Designing a minibinder against ribosome-binding factor A

Target, ribosome-binding factor A from Bacteroidota: MSIAVTCSPMTGSTRQQRVAKLIQKEMSDIFQRDRRGLLDNAFLSIAEVRVSPDLSVAKLYISMMLVKDKQALLAKINDHKKEFRKLLGDKVGKQLRIVPEIVFYVDEVEENAQKLDDIINNLNIPPTE

Starting minibinder: MSEEDREWLLQAREKFASYIIMAEDNYRTRMSLIAEELARTSDEEERKRLYEEAREIERKYKEIMAFLERYYRKAERALAQ

The binder's two helices cover a site that runs from target Q32, R33 and R35, across an exposed patch at target F43, M65 and L66, to a target helix bearing V109, A113, L116 and I119. All structures and binding effects here are inferred by computation, and none has been observed. Residues belong to the binder unless labelled as the target's. The starting design serves as the first lead.

Variant 1. F67->Y and L68->P alter helix 2, where F67 touches target A113 and L68 touches target M65. Is this variant expected to bind worse? Prediction: yes, worse. Y67 only grazes target V109, E110 and A113, while P68 still reaches target M65. Proline lacks the backbone NH that a helix needs, making it a plausible cause, though the tyrosine may contribute.

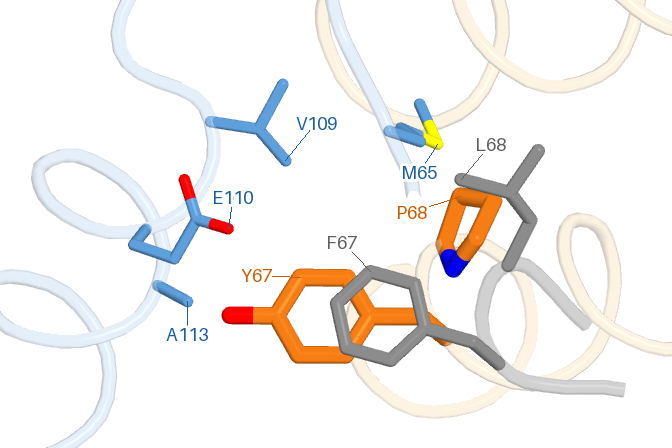
F67->Y and L68->P near target M65, V109, E110 and A113, with old side chains gray, new ones orange and target residues blue. Throughout, dashed lines are the polar contacts of just the one model drawn; a bond that most other predictions lack is treated as absent in the text.

Variant 2. E53->V and A78->Y change helix 2 residues that form a salt bridge with target R35 and touch target I120, respectively. Is it correct to expect this variant to outperform the current lead? Prediction: incorrect; it underperforms. V53 loses the bridge. Y78 reaches target I120, L123 and I125, but W8 and F16 lose target L116. The bulky ring may unsettle the neighbouring hydrophobic contacts.

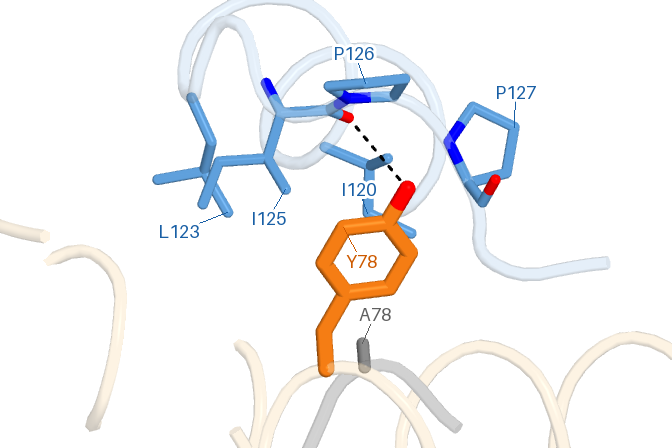
A78->Y beside target I120, L123 and I125.

Variant 3. L9->M and F16->N fall in helix 1. L9 touches target I119, and F16 lies against target V109, N112, A113 and L116. Would they disrupt binding in the model? Prediction: yes, severely. M9 keeps target I119 and adds L116, but N16 makes no lasting contact. Trading a large ring for a small polar group probably leaves this greasy surface poorly covered.

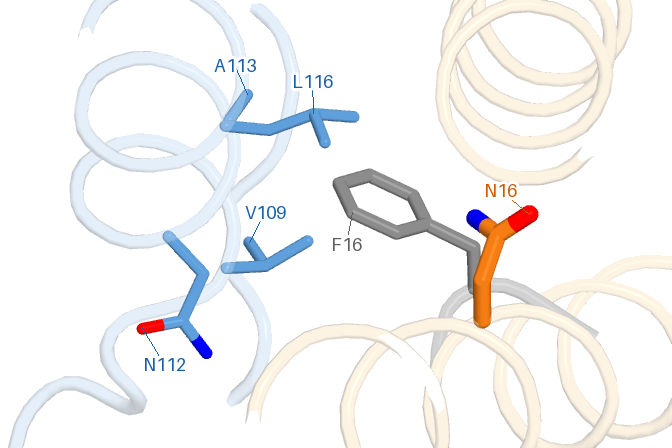
F16->N with target V109, N112, A113 and L116.

Variant 4. Y19->R replaces a helix 1 ring that touches target M65 and V109 and hydrogen-bonds to target D107 and N112. In helix 2, E63->I replaces a contact with target L66. How is the computed favourability of binding affected? Prediction: it goes up, and both replacements enter the current lead. R19 forms salt bridges with target E48 and D107, while I63 gives target L66 a nonpolar partner. Either match could account for the gain.

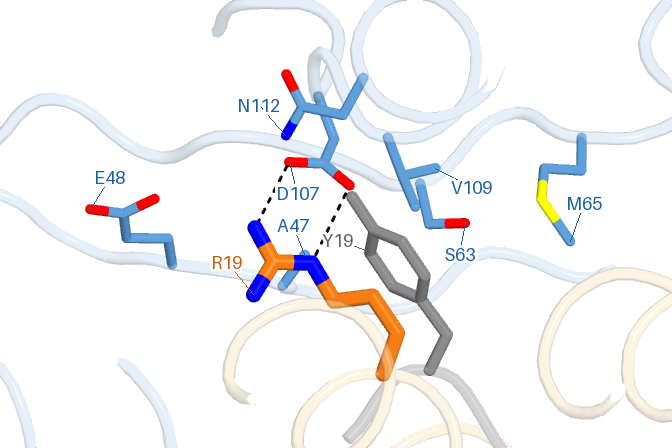
Y19->R among target E48, M65, D107, V109 and N112.

Variant 5. A23->K and N26->D sit midway along helix 1. A23 just brushes target F43, while N26 touches it and hydrogen-bonds to target Q32, S45 and the L44 backbone. Is this variant expected to bind worse? Prediction: no, better, and both are carried forward. K23 hydrogen-bonds to target S45 and the F43 backbone, and D26 keeps the bond to target S45. Lysine's reach to polar groups that alanine cannot engage may explain the gain, although its effect is not isolated.

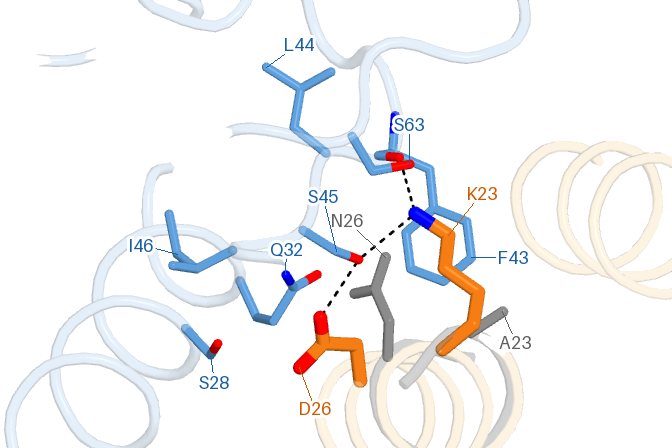
A23->K and N26->D near target Q32, F43, L44 and S45.

Variant 6. L33->V shortens a helix 1 contact with target Q32 and R33, and E44->P changes a helix 2 residue with no steady target partner. Is it correct to expect an advantage over the current lead? Prediction: incorrect; performance is on par, so the lead stands. V33 still touches target R33, and P44 stays clear of the target. This proline is probably tolerated because it lies near the start of its helix.

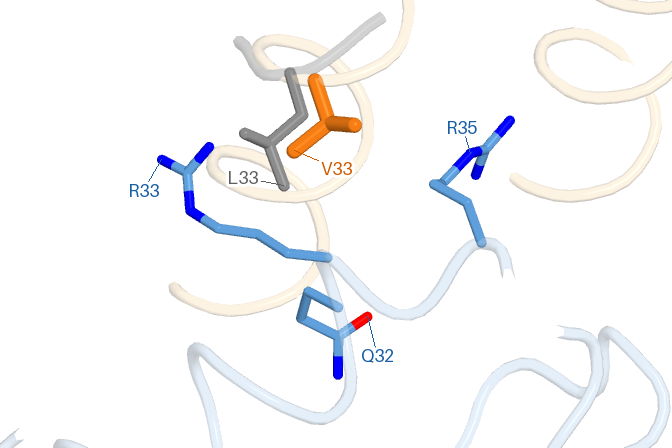
L33->V beside target Q32, R33 and R35.

Variant 7. W8->Y, L9->Y and F16->L all affect helix 1. W8 touches target N112, K115, L116 and I119, L9 touches target L116, and F16 touches target V109, N112 and A113. Would they disrupt modelled binding? Prediction: yes, severely. The variant has no reliable placement on the target, so its contacts cannot be read. Together with variant 3, this suggests that the hydrophobic cluster needs its particular shapes, perhaps F16 especially.

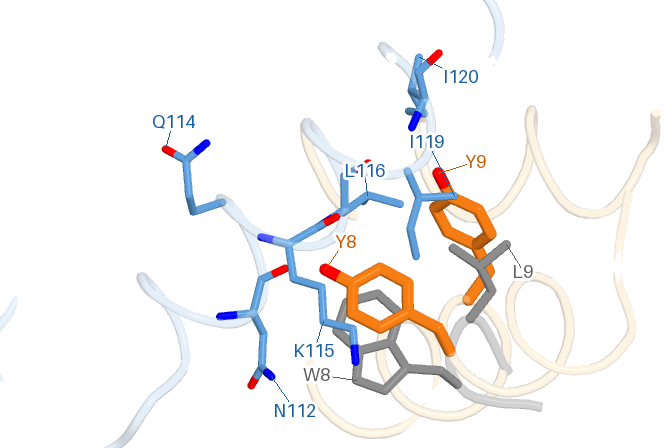
W8->Y and L9->Y, laid onto the earlier design's pose, near target N112, K115, L116 and I119.

Variant 8. K23->R changes a hydrogen-bond donor to target S45 and the F43 backbone, and E53->Q changes a salt-bridge partner of target R35. What happens to the computed favourability of binding? Prediction: it is essentially unaffected, and neither replacement is kept. R23 preserves those bonds and also reaches target S63, while Q53 loses contact. Either long basic residue seems to suit position 23. The E53 bridge looks dispensable, unless arginine offsets its loss.

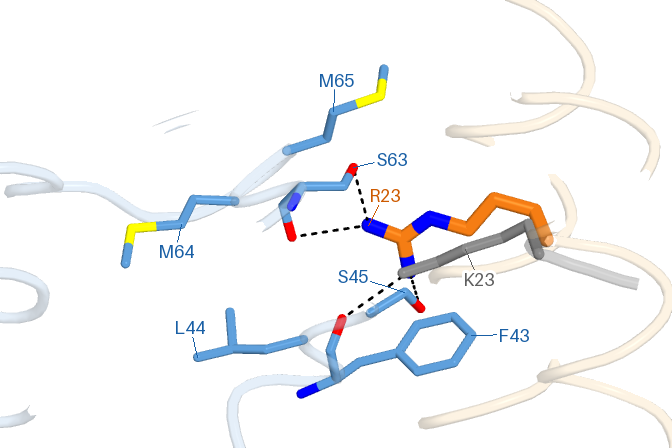
K23->R with target F43, S45 and S63.

Variant 9. I63->M and I64->N lie in helix 2, where both isoleucines touch target L66 and I64 also touches target M65. Is this variant expected to bind worse? Prediction: yes, worse. M63 retains target L66, but N64 keeps only target M65. A polar amide on this hydrophobic patch is the likelier cause, since it is costly to strip of water.

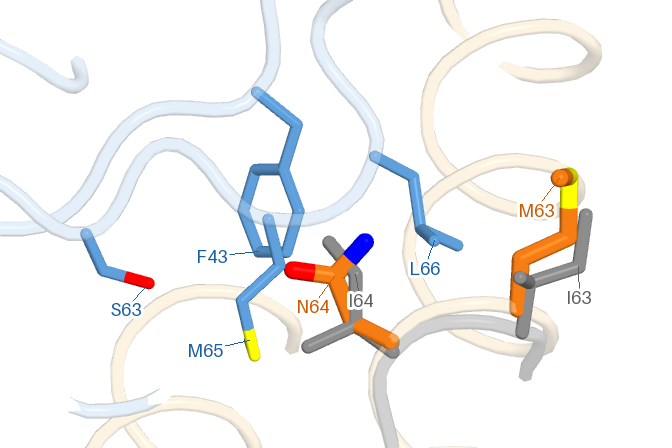
I63->M and I64->N near target F43, M65 and L66.

Variant 10. E37->N replaces a salt-bridge partner of target R35. K60->E replaces a helix 2 lysine that lies along target F43 and L66 and hydrogen-bonds to the target N41 backbone. Is it correct to expect this variant to beat the current lead? Prediction: incorrect; it falls far short. The binder shifts, N37 loses contact, and E60 meets target F43 and S45. R19 and R49 end up near target R50 and R33, respectively, where like charges repel. Placing a carboxylate against the hydrophobic patch may drive the shift.

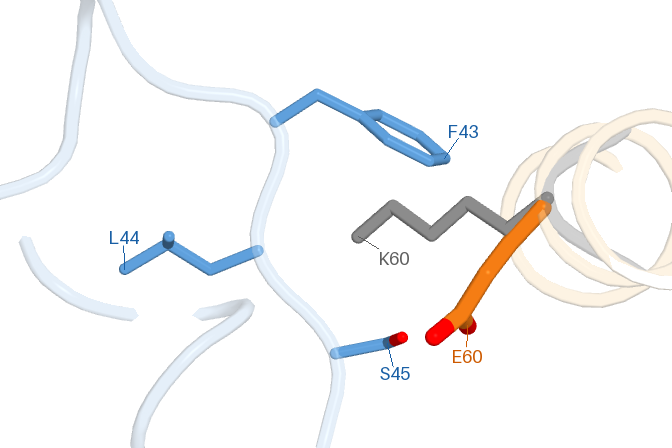
K60->E near target F43, L44 and S45, with the old binder laid onto the new pose.

Variant 11. The replacements are M22->I, L33->V and I57->V. M22 lies across target strand residues S45, I46 and A47, L33 touches target Q32 and R33, and I57 touches target F43. Would they disrupt modelled binding? Prediction: no, they enhance it, and all three join the current lead. I22 meets target Q24 and A47, while the valines keep target R33 and F43. D26 gains a hydrogen bond to target S28, and R30 bonds to the target Q32 and A42 backbones. Compact side chains may let the helix seat better, though L33->V brought no evident gain in variant 6.

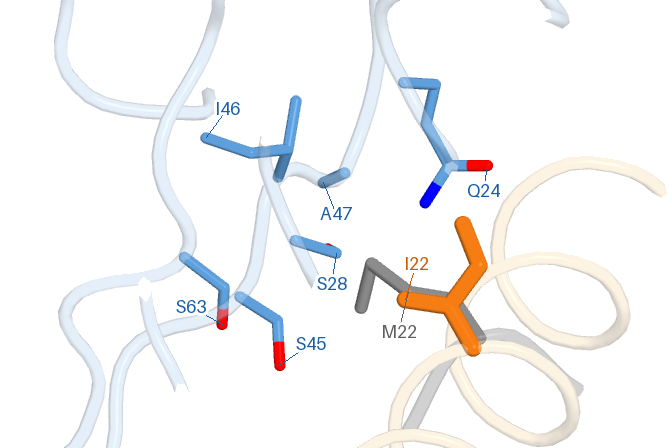
M22->I among target Q24, S45, I46 and A47.

Variant 12. I22->R replaces the contact with target Q24 and A47, and A78->L enlarges a residue that scarcely reaches target I120. How is the computed favourability of binding affected? Prediction: it drops sharply. R22 makes only glancing contact, and D26 and Y27 lose target Q32 and F43, respectively. L78 does rest against target I120. A long charged residue probably fits position 22 poorly, but bulk at position 78 also accompanied the decline in variant 2.

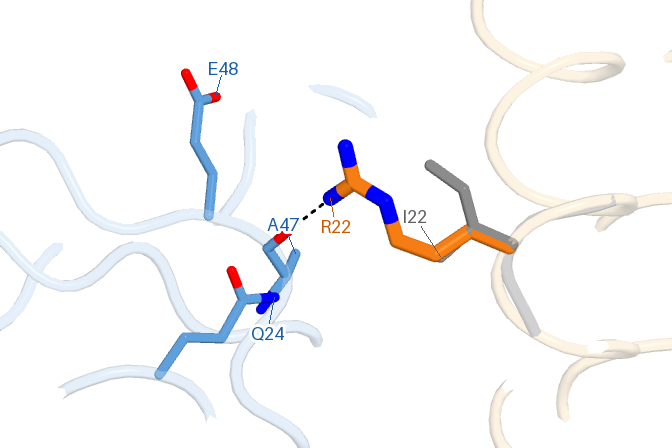
I22->R near target Q24, A47 and E48, with the old binder laid onto the new pose.

Variant 13. T29->Q and V33->Q lengthen helix 1 residues that touch target Q32 and R33, respectively. Is this variant expected to bind worse? Prediction: yes, worse. Both contacts survive and Q29 adds a hydrogen bond to target D29, while D26 loses its bond to target S28. The contacts do not clearly explain the decline, though flexible glutamines may cost more to hold in place.

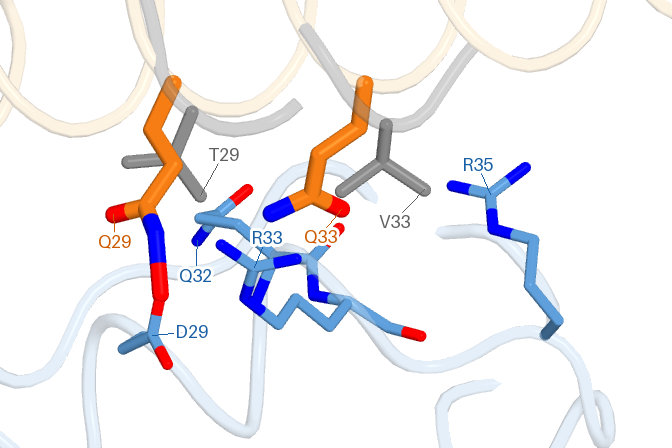
T29->Q and V33->Q beside target D29, Q32 and R33.

Variant 14. R30->Y replaces an arginine that hydrogen-bonds to target Q32 and the A42 backbone but sits near the like charge of target R35. E37->Y replaces a salt-bridge partner of that same target arginine. Is it correct to expect an advantage over the current lead? Prediction: incorrect; they are on par, and the lead stands. Y30 lies against target Q32 and F43, and Y37 against target R35. Ring contacts and reduced repulsion may offset the lost polar bonds.

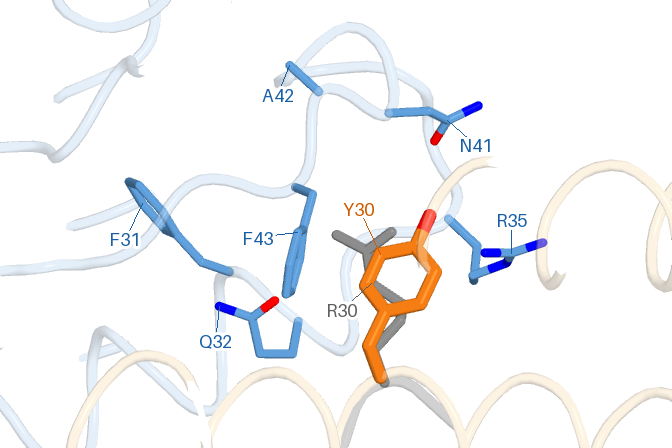
R30->Y with target Q32, R35, A42 and F43.

Variant 15. The replacements are D26->W, R30->H and F67->M. D26 hydrogen-bonds to target S28 and S45, R30 bonds to target Q32 and A42, and F67 touches target M65, E110 and A113. Would they disrupt modelled binding? Prediction: yes, binding is disrupted. W26 spreads over target Q32, F43 and S45 without the serine bonds, and K23 loses its bond to the target F43 backbone. H30 keeps only target Q32, and M67 only target M65. Both the altered polar network and the missing F67 ring could contribute.

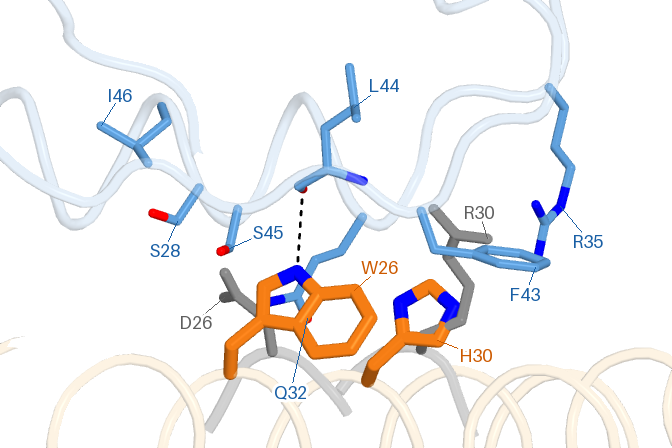
D26->W and R30->H near target S28, Q32, F43 and S45.

Variant 16. R19->D reverses the charge that pairs with target E48 and D107, while Y27->A and V57->I change residues touching target F43. How is the computed favourability of binding affected? Prediction: it is about unchanged, and none is adopted. D19 sits near the like charge of target D107, A27 nearly loses target F43, and I57 retains it. K15 now bridges to target D107, perhaps compensating. The R19 bridges therefore seem inessential, which cautions against crediting them alone for variant 4.

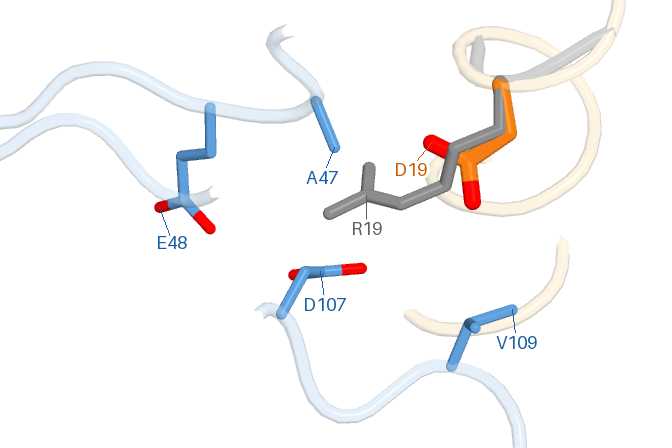
R19->D near target A47, E48, D107 and V109.

Variant 17. D5->G removes a helix 1 side chain touching target I119. Y71->R replaces a helix 2 ring that touches target A113 and L116 and hydrogen-bonds to target D117. Is this variant expected to bind worse? Prediction: no, about equally, so the lead stands. G5 loses contact, while R71 keeps target A113 and L116 and forms a salt bridge with target D117. Arginine's long stem and charged tip appear to cover both of tyrosine's roles.

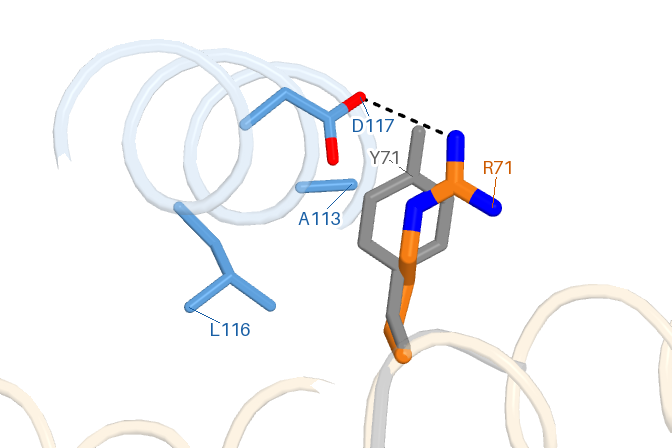
Y71->R with target A113, L116 and D117.

The best design overall is variant 11, which carries Y19->R, M22->I, A23->K, N26->D, L33->V, I57->V and E63->I. It is predicted to bind far better than the starting design, with a confidently modelled interface.

Final sequence: MSEEDREWLLQAREKFASRIIIKEDDYRTRMSVIAEELARTSDEEERKRLYEEAREVERKYKIIMAFLERYYRKAERALAQ

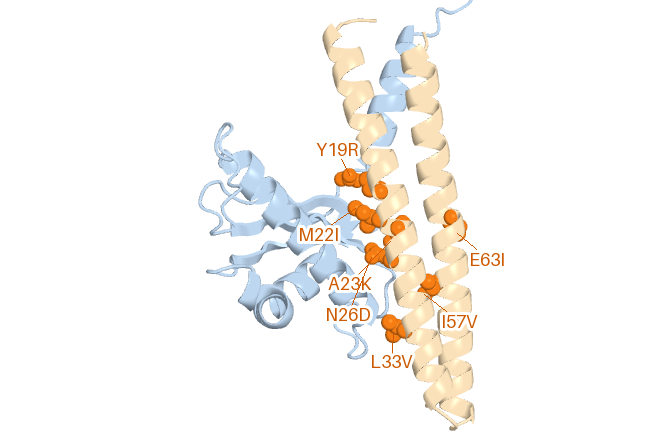
The whole final complex, with the target pale blue, the binder pale orange and side chains that differ from the start as orange spheres.

Although the replacements were always tested in groups, the predictions favour a consistent picture. The target helix from V109 to I120 wants large hydrophobic partners, supplied by W8, L9, F16 and F67, with tyrosine or arginine at position 71 reaching target D117. The patch at target F43, M65 and L66 suits nonpolar residues at positions 57, 63 and 64, alongside K60. Around the target's S45 strand, the predictions favour compact isoleucine at 22, a long basic donor at 23 and aspartate at 26. The salt bridges from R19, E37 and E53 each look replaceable, and position 30 accommodates arginine or tyrosine.

The predictions argue against shrinking F16, putting proline in the middle of helix 2, or placing asparagine at 64 or glutamate at 60. Arginine at 22, paired glutamines at 29 and 33, tryptophan at 26 and added bulk at 78 also appear only in variants predicted to bind worse.